# Mutating an antibody Fv against the HP domain of actin-binding LIM protein 3

The target is the HP domain of human actin-binding LIM protein 3: MREYKIYPYELLLVTTRGRNRLPKDVDRTRLERHLSQEEFYQVFGMTISEFDRLALWKRNELKKQARLF

The starting Fv, numbered sequentially along each chain (H: for heavy, L: for light, no prefix for target residues), is: VH: QVQLVQSGAEVKKPGSSVKVSCKASGYTFTTHTISWVRQAPGQGLEYLGYIRPIVLITNYNDKFKGRVTITADKSTSTAYMELSSLRSEDTAVYYCARLPGLSPSDDLFVWGQGTMVTVSS VL: DVVMTQSPLSLPVTLGQPASISCRSSQSILDSEGNINFYWFQQRPGQSPRRLIYKVSNRASGVPDRFSGSGSGTDFTLKISRVEAEDVGVYYCMQMLNGLLTFGQGTKLEIK

Predicted complex (target, then binder):
């Protein structure tokens, strides 16, 4: 089980200009894991458990919508 | 204390638009979904749609798709609902409500005071 | 689409007597985590709705213990053990599956 340091959503956003501004200790392939449970729920409208049961293409679509891809 | 304060009553002509505001206080605005509900005189409660303010993602009741727009301004902790192409049957009290989140609190569903919108010629 | 159906729609009751309101969903409202996000609201004449019962059976803050909620599957019930004059109003059930709200038609409680 990986342990992810929790950051506010605003610090995890991927923008054209902002990609290099991510905290150095994030997993860039799993940015959503750096959200608290409460923020994860508000960002995606579902729990982490529900999200993990989705197909990869759907998870990636949701991450792109939330600017966490 | 969590509070939702809505803008004042409006009288509108058919074919126009109305935009109702809902200012949230007593909590961090981005931690809960804001939903919009209306009630025509003598009628029940009808869901319009919601917004998740952290990402500004919306969902709309299909009945109102195309006529309703829900937005939010994080800097003022305010949600908005705009209904276009108004008809007399849109006369109603419009409520915003803060939905429960993931937190196991016993009392997270909060109603605004309501905004009367009257559509008449 | 989920439809919530209340019965009765009109409920005249004698002061001090019990009252019971049913709400039935047209399909299961169990979410993928096994939770039932089902609520009762009370709307007194001329007022906004106020929360009464959340998550099937939990009384909201400030709600008297004469109110109780129960239910499972698609059938839910609000009970008032002894109706008081202040209980007059319209009662709505509501479900919240996948963030969408669906309300029952309302039950108007009146004193005989």
């Amino acid at each position: 089980m990986r342990e992810y340091k929790i950051y506010p959503y605003e610090l995890l956003l991927v923008t054209t200009r902002g990609r290099n501004r991510l905290p150095k200790d994030v997993d860039r392939t799993r940015l959503e894991r750096h959200l608290s449970q409460e923020e994860f729920y508000q960002v995606f409208g579902m729990t982490i458990s529900e999200f993990d049961r989705l197909a990869l293409w759907k998870r990636n679509e949701l991450k792109k919508q939330a600017r966490l891809f | 204390q969590v509070q939702l304060v809505q803008s004042g009553a409006e009288v509108k002509k058919p074919g126009s638009s109305v935009k109702v505001s809902c200012k949230a206080s007593g909590y961090t605005f981005t931690t809960h979904t804001i939903s919009w509900v209306r009630q025509a005189p003598g009628q029940g409660l009808e869901y319009l749609g919601y917004i998740r303010p952290i990402v500004l993602i919306t969902n709309y009741n299909d009945k109102f798709k195309g006529r309703v727009t829900i937005t939010a301004d994080k800097s003022t902790s305010t949600a908005y609902m705009e209904l276009s192409s108004l008809r007399s049957e849109d006369t109603a009290v419009y409520y915003c409500a803060r939905l429960p989140g993931l937190s196991p609190s016993d009392d997270l569903f909060v109603w605004g005071q309501g905004t009367m919108v009257t559509v008449s010629s | 689409d989920v439809v919530m159906t209340q019965s009765p729609l009109s409920l005249p009751v004698t002061l001090g007597q019990p009252a019971s309101i049913s709400c039935r969903s047209s399909q299961s409202i169990l979410d993928s985590e096994g939770n039932i996000n089902f609520y009762w609201f009370q709307q007194r004449p001329g007022q906004s709705p106020r929360r009464l019962i959340y998550k099937v059976s939990n009384r909201a803050s400030g709600v008297p213990d004469r109110f109780s909620g129960s239910g499972s599957g698609t059938d839910f019930t609000l009970k008032i053990s002894r109706v008081e004059a202040e209980d007059v109003g319209v009662y709505y059930c509501m479900q919240m599956l996948n963030g969408l709200l669906t309300f029952g038609q309302g039950t108007k409680l009146e004193i005989k």

Every structure and binding outcome here is predicted from a modelled interface, not measured.

## 1. L:E33->D

L:E33, in CDR-L1, hydrogen-bonds to and rests against target T47, forms a salt bridge with R53 and sits near the like-charged E50. Following the mutation, predicted binding is essentially unaltered, so the starting design remains the incumbent.

Aspartate keeps the hydrogen bond and salt bridge but leans on E50 instead of T47, and L:D31 also ends up near E50. The shorter acid seems to do much the same job.

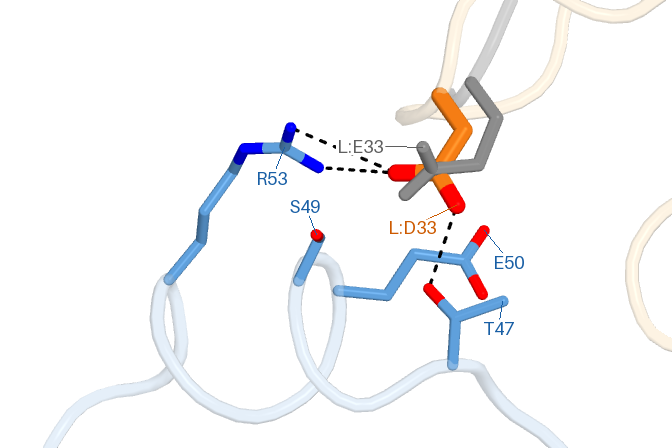
L:E33->D beside target T47, S49, E50 and R53, with the old side chain gray, the new one orange and target residues blue. Only one of the repeated predictions is pictured each time, with dashes for its possible hydrogen bonds; the text goes by what most predictions agree on, which may be fewer bonds.

## 2. L:E33->D + L:N37->T

The same swap beside T47, E50 and R53 is paired with one at L:N37, a CDR-L1 residue with no consistent target contact. The mutant is classed as affinity-neutral in the prediction and is not kept.

L:D33 behaves as before, and L:S32 gains a hydrogen bond to R53 without evident benefit. L:T37 also fails to engage the target, which probably explains its lack of effect.

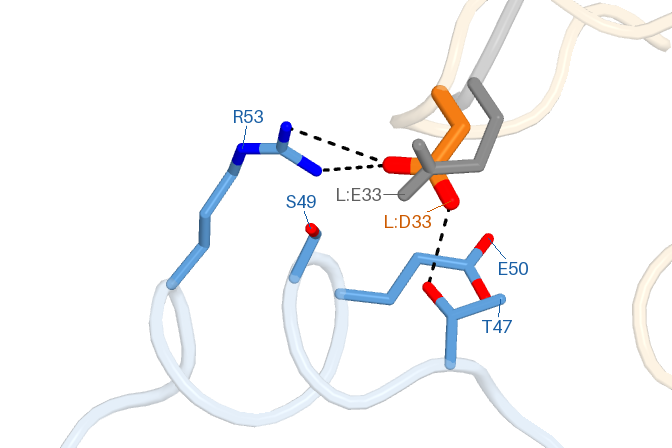
L:E33->D with target T47, S49, E50 and R53.

## 3. H:T33->N + H:V55->Y + H:L102->T

Each heavy CDR takes a mutation. H:T33 hydrogen-bonds to target Q42, H:V55 sits against Y9 and V43, and H:L102 lies on Q37 and Y41. Predicted binding afterwards is far worse than the incumbent's.

No reliable pose emerges, so new contacts cannot be assigned. Tyrosine might crowd valine's spot, threonine offers less nonpolar surface than leucine, and asparagine might misplace the Q42 bond, but this design cannot separate those possibilities.

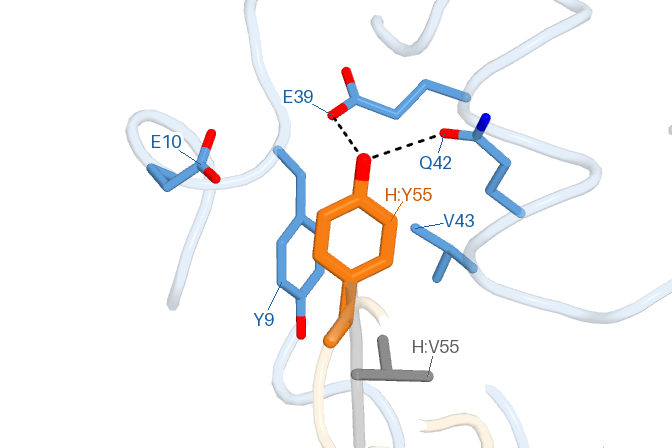
H:V55->Y with target Y9, E10, E39, Q42 and V43.

## 4. H:H32->Y + L:E33->D

H:H32, in CDR-H1, only grazes target Q42, while L:E33 engages T47 and R53. The pair likely makes the binder neither tighter nor looser, and the incumbent stays.

Tyrosine merely brushes E38 and Q42, so its larger ring apparently finds little to do. L:D33 keeps the salt bridge and bonds to S49 as well as T47, but both it and L:D31 lie near the negative E50.

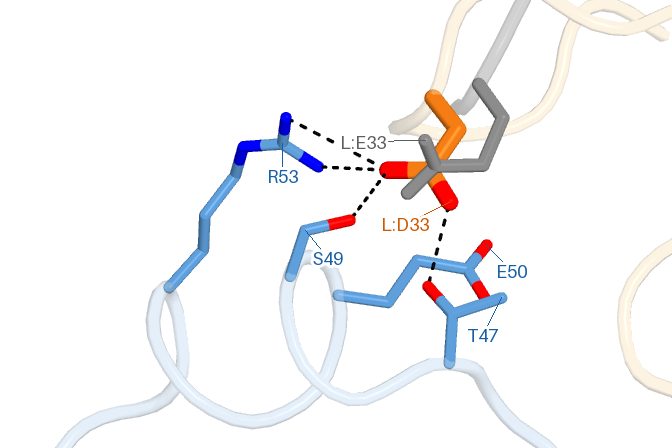
L:E33->D among target T47, S49, E50 and R53.

## 5. H:H32->S + H:T33->L

Both residues face target Q42, H:H32 through a glancing contact and H:T33 through a hydrogen bond. This variant's binding is computed to be weaker than the incumbent's.

H:S32 makes a backbone hydrogen bond to Q42, but H:L33 hardly reaches it. H:R52 loses its bond to the Q42 backbone, and L:E33 its bond to T47. Leucine has no hydroxyl to offer the glutamine amide, a plausible cause, although the serine may contribute.

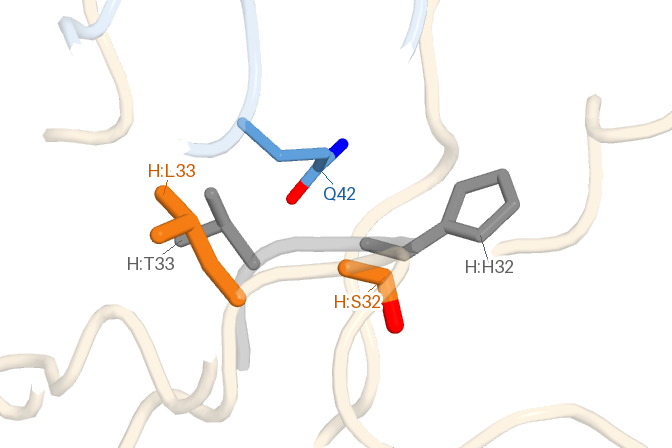
H:H32->S + H:T33->L with target Q42.

## 6. H:R52->I + H:I57->Q

In CDR-H2, H:R52 hydrogen-bonds to the backbone of target Q42 and V43 and lies against Q42 and G45. H:I57 skims V43 and Q65. The mutations leave the modelled hold on the target far looser than the incumbent's.

The complex has no trustworthy pose. Arginine suits the exposed carbonyls at a helix end, and isoleucine's side chain cannot donate hydrogen bonds to them. That makes H:R52->I the likelier culprit, though it is not tested alone.

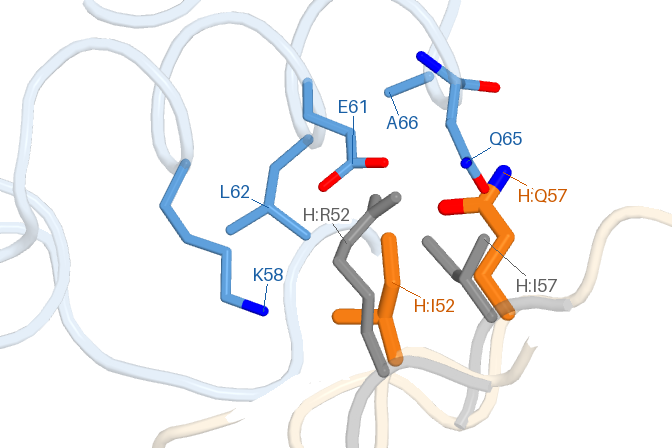
H:R52->I + H:I57->Q, with the old binder laid onto the new pose and target K58, E61, L62, Q65 and A66 drawn.

## 7. L:S32->K

L:S32, in CDR-L1, touches target E50 and hydrogen-bonds to it. Following the mutation, predicted binding is about the same, and the incumbent stands.

Lysine looks like a natural partner for E50, yet it only grazes E50 and R53 and forms no salt bridge. The positive R53 may offset the attraction. Elsewhere, H:V55 loses its packing against Y9 and V43, as does L:E33 against T47.

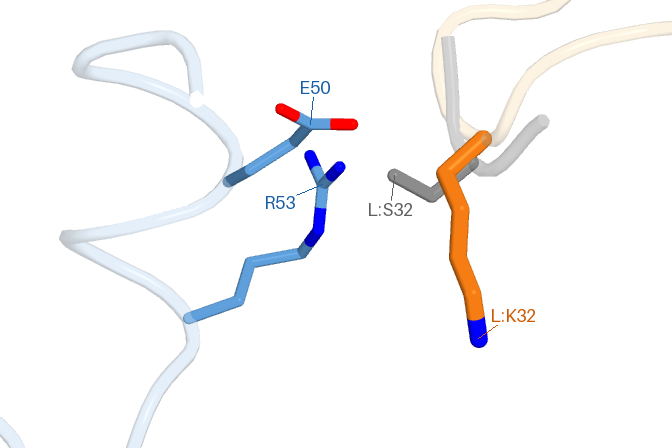
L:S32->K with target E50 and R53.

## 8. H:I54->V

H:I54, in CDR-H2, nestles among target Y9, E39, Q42 and V43. The prediction classes this mutant as slightly affinity-enhancing, and it becomes the incumbent.

Valine gives up E39 but keeps the other contacts, while H:T30 gains a hydrogen bond to E39. Trimming the side chain may let that acid find a polar partner while Y9 and V43 stay covered.

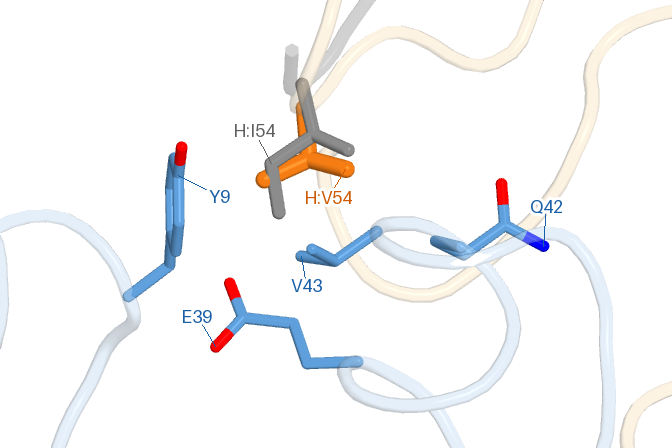
H:I54->V with target Y9, E39, Q42 and V43.

## 9. H:P53->S + L:E33->N

H:P53, in CDR-H2, has only marginal contact with target Q42. L:E33 rests against and hydrogen-bonds to T47, near E50. Binding after these mutations is predicted to be worse than the incumbent's.

H:S53 adds a backbone hydrogen bond to Q42, but L:N33 scarcely meets T47, and H:V55 slips off Y9. Losing the T47 bond or proline's stiffening of the loop could outweigh any relief from removing a charge near E50.

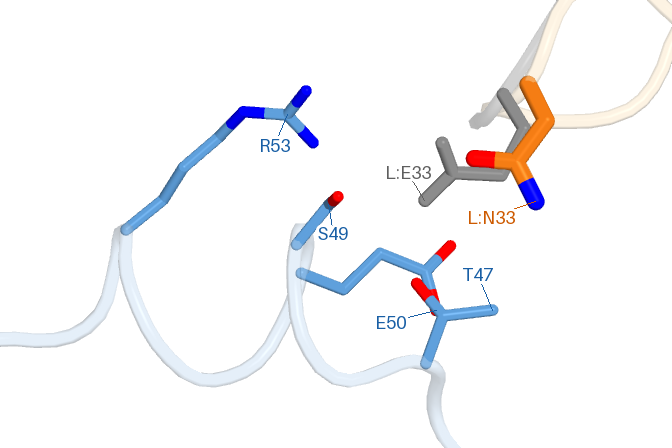
L:E33->N with target T47, S49, E50 and R53.

## 10. H:T33->L

Here H:T33, the hydrogen-bond partner of target Q42, changes alone. The mutation likely makes this a far looser binder than the incumbent.

No dependable pose is found. Together with design 5, this suggests that the site needs a small polar side chain, and that leucine removes a bond while adding unwelcome bulk.

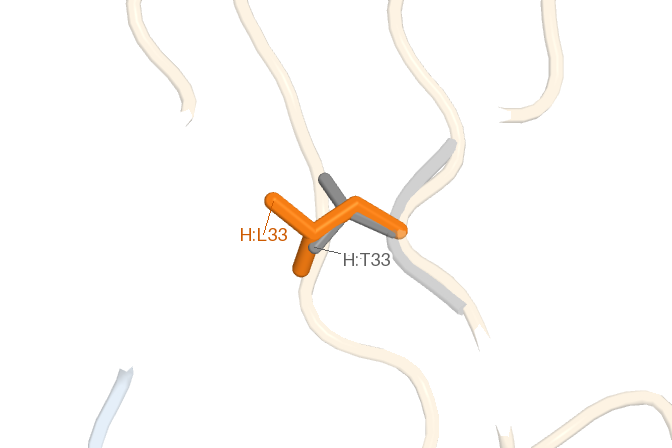
H:T33->L, with the old binder laid onto the new pose and no target residue near enough to draw.

## 11. H:T31->S + H:V54->I + L:N98->R

H:T31, in CDR-H1, rests on target E38, and H:V54 on Y9, Q42 and V43. L:N98, in CDR-L3, just brushes Y41. This variant's computed binding is on par with that of the incumbent, which stays.

L:R98 forms a salt bridge with E50, H:S31 makes a backbone hydrogen bond to Q42, and H:I54 regains E39. However, the bonds from H:T30 to E39 and H:T33 to Q42 disappear, so gains and losses may cancel.

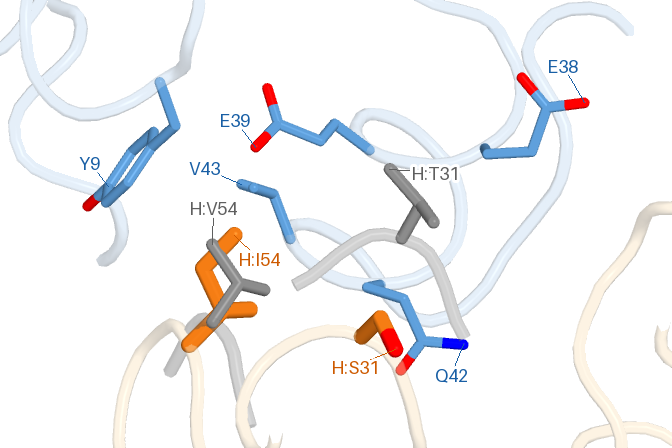
H:T31->S + H:V54->I with target Y9, E38, E39, Q42 and V43.

## 12. H:H32->N + L:E33->L

H:H32 lightly touches target E38 and Q42, and L:E33 hydrogen-bonds to T47 beside E50. The pair leaves the predicted hold looser than the incumbent's.

H:N32 has no lasting contact, and L:L33 only skims T47 and E50. The pose shifts, costing H:T33 and H:R52 their bonds to Q42 and H:T30 its bond to E39. As in design 9, removing the acid at L:33 accompanies a loss, suggesting it helps anchor the loop, though neither design isolates it.

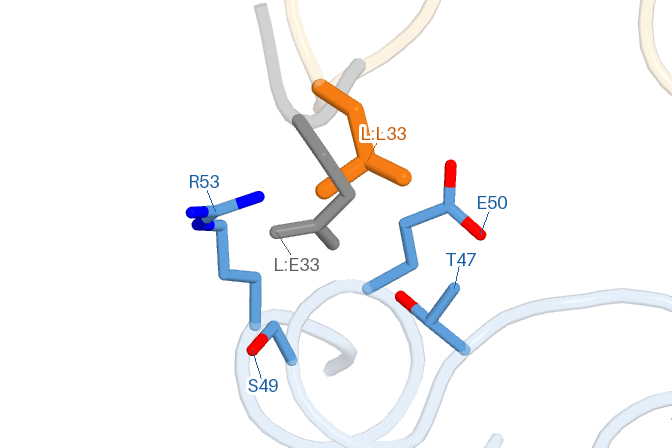
L:E33->L with target T47, S49, E50 and R53.

## 13. H:V54->I + L:N98->R + L:G99->L

H:V54 contacts target Y9, Q42 and V43, while the CDR-L3 neighbours L:N98 and L:G99 hardly reach Y41. Following these mutations, predicted binding is greatly enhanced, and all three pass into the new incumbent.

L:R98 lies along M46 and E50 and forms a salt bridge with E50. L:L99 settles against Y41 and G45. H:I54 recovers E39, and H:R52 adds a bond to the V43 backbone and contacts with F44 and G45. Hydrogen bonds from H:T30, L:S32 and L:E33 are lost.

Design 11 shares two of these mutations without a gain, which points to leucine filling space that glycine leaves empty beside the aromatic Y41. That design also carries H:T31->S, however, and leucine may depend on the arginine.

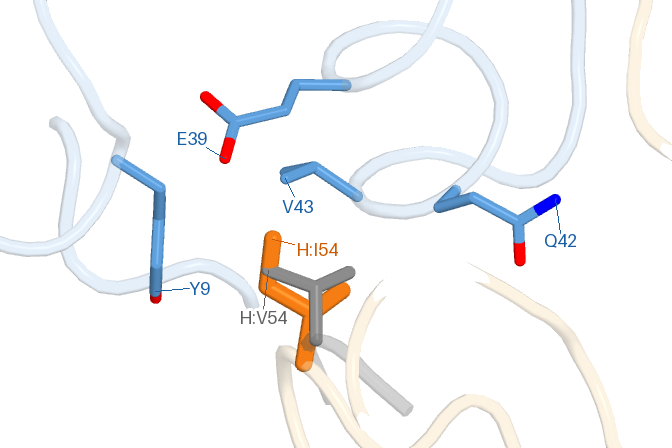
H:V54->I with target Y9, E39, Q42 and V43.

## 14. L:S32->A + L:E33->D

In this incumbent, L:S32 hydrogen-bonds to target T47 and meets E50 through packing and a backbone hydrogen bond. L:E33 only grazes T47 and S49. The mutant is predicted to be affinity-enhancing and becomes the incumbent.

L:A32 fits against S49, E50 and R53, while L:D33 rests on T47 and hydrogen-bonds to T47 and S49. The gain comes despite L:D31 approaching E50. Aspartate brings no benefit in earlier designs, where glutamate already bonds to T47. Here it may help by restoring that link, though alanine could share the credit.

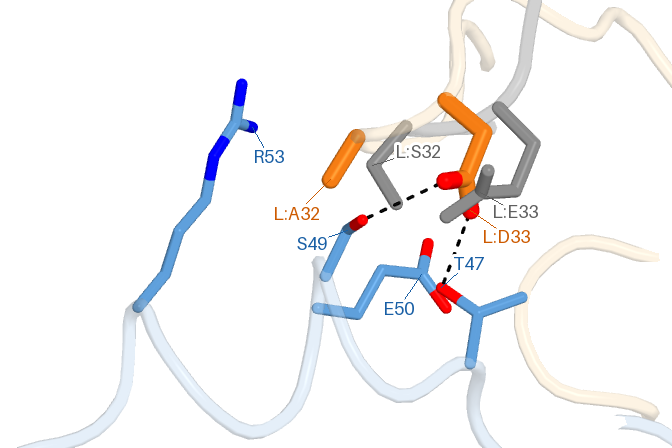
L:S32->A + L:E33->D with target T47, S49, E50 and R53.

## 15. H:I54->F + H:P100->A

H:I54 sits among target Y9, E39, Q42 and V43, and H:P100, in CDR-H3, skims Y41 and Q42. Modelled binding after the mutations is worse than the incumbent's, so neither is kept.

Phenylalanine touches the same residues as isoleucine, and alanine just brushes Y41. Although CDR-L1 gains backbone hydrogen bonds, H:T33 and H:R52 lose their bonds to Q42. The bulky ring or a more flexible CDR-H3 may disturb that network.

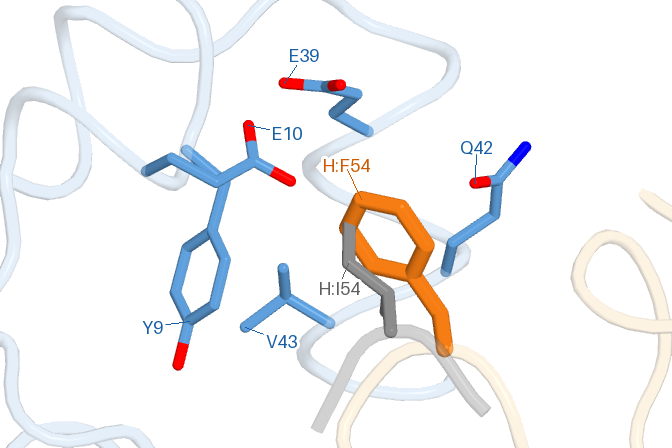
H:I54->F with target Y9, E10, E39, Q42 and V43.

## The final design and what the target wants

Design 14 is the overall best, predicted to bind far better than the start. It carries L:S32->A + L:E33->D + L:N98->R + L:G99->L, with H:54 back at its original isoleucine.

Final sequence: VH: QVQLVQSGAEVKKPGSSVKVSCKASGYTFTTHTISWVRQAPGQGLEYLGYIRPIVLITNYNDKFKGRVTITADKSTSTAYMELSSLRSEDTAVYYCARLPGLSPSDDLFVWGQGTMVTVSS VL: DVVMTQSPLSLPVTLGQPASISCRSSQSILDADGNINFYWFQQRPGQSPRRLIYKVSNRASGVPDRFSGSGSGTDFTLKISRVEAEDVGVYYCMQMLRLLLTFGQGTKLEIK

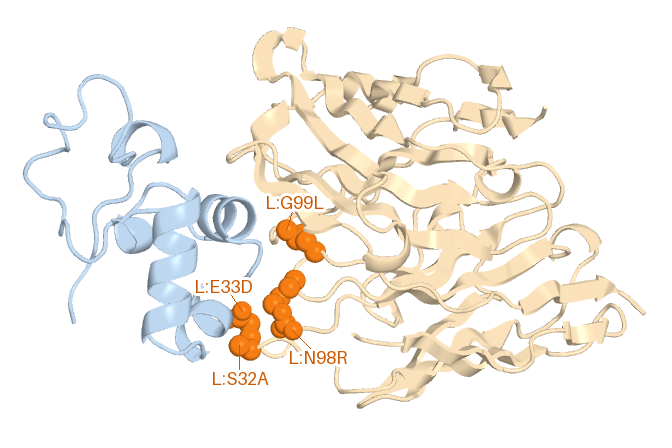
The whole final complex, with the target pale blue, the binder pale orange and side chains that differ from the start as orange spheres.

The predictions favor a polar grip on target Q42 and the end of its helix, with a small hydroxyl-bearing threonine at H:33 and an arginine at H:52 reaching the backbone. Around that grip they favor aliphatic side chains: isoleucine or valine at H:54 and valine at H:55 against Y9 and V43, and leucines at H:102 and L:99 against Y41.

Along the stretch from M46 to R53, they favor arginine at L:98 facing E50, in combination with L:L99, and a small residue at L:32 beside an acid at L:33. In the final setting that acid is aspartate, bonding to T47 and S49.

They argue most directly against leucine at H:33. On the weaker evidence of combined mutations, they also disfavor replacing H:R52, putting aromatics at H:54 or H:55, and neutralizing L:33. New contacts elsewhere bring no predicted gain in any design that loses the H:T33 or H:R52 hydrogen bonds to Q42.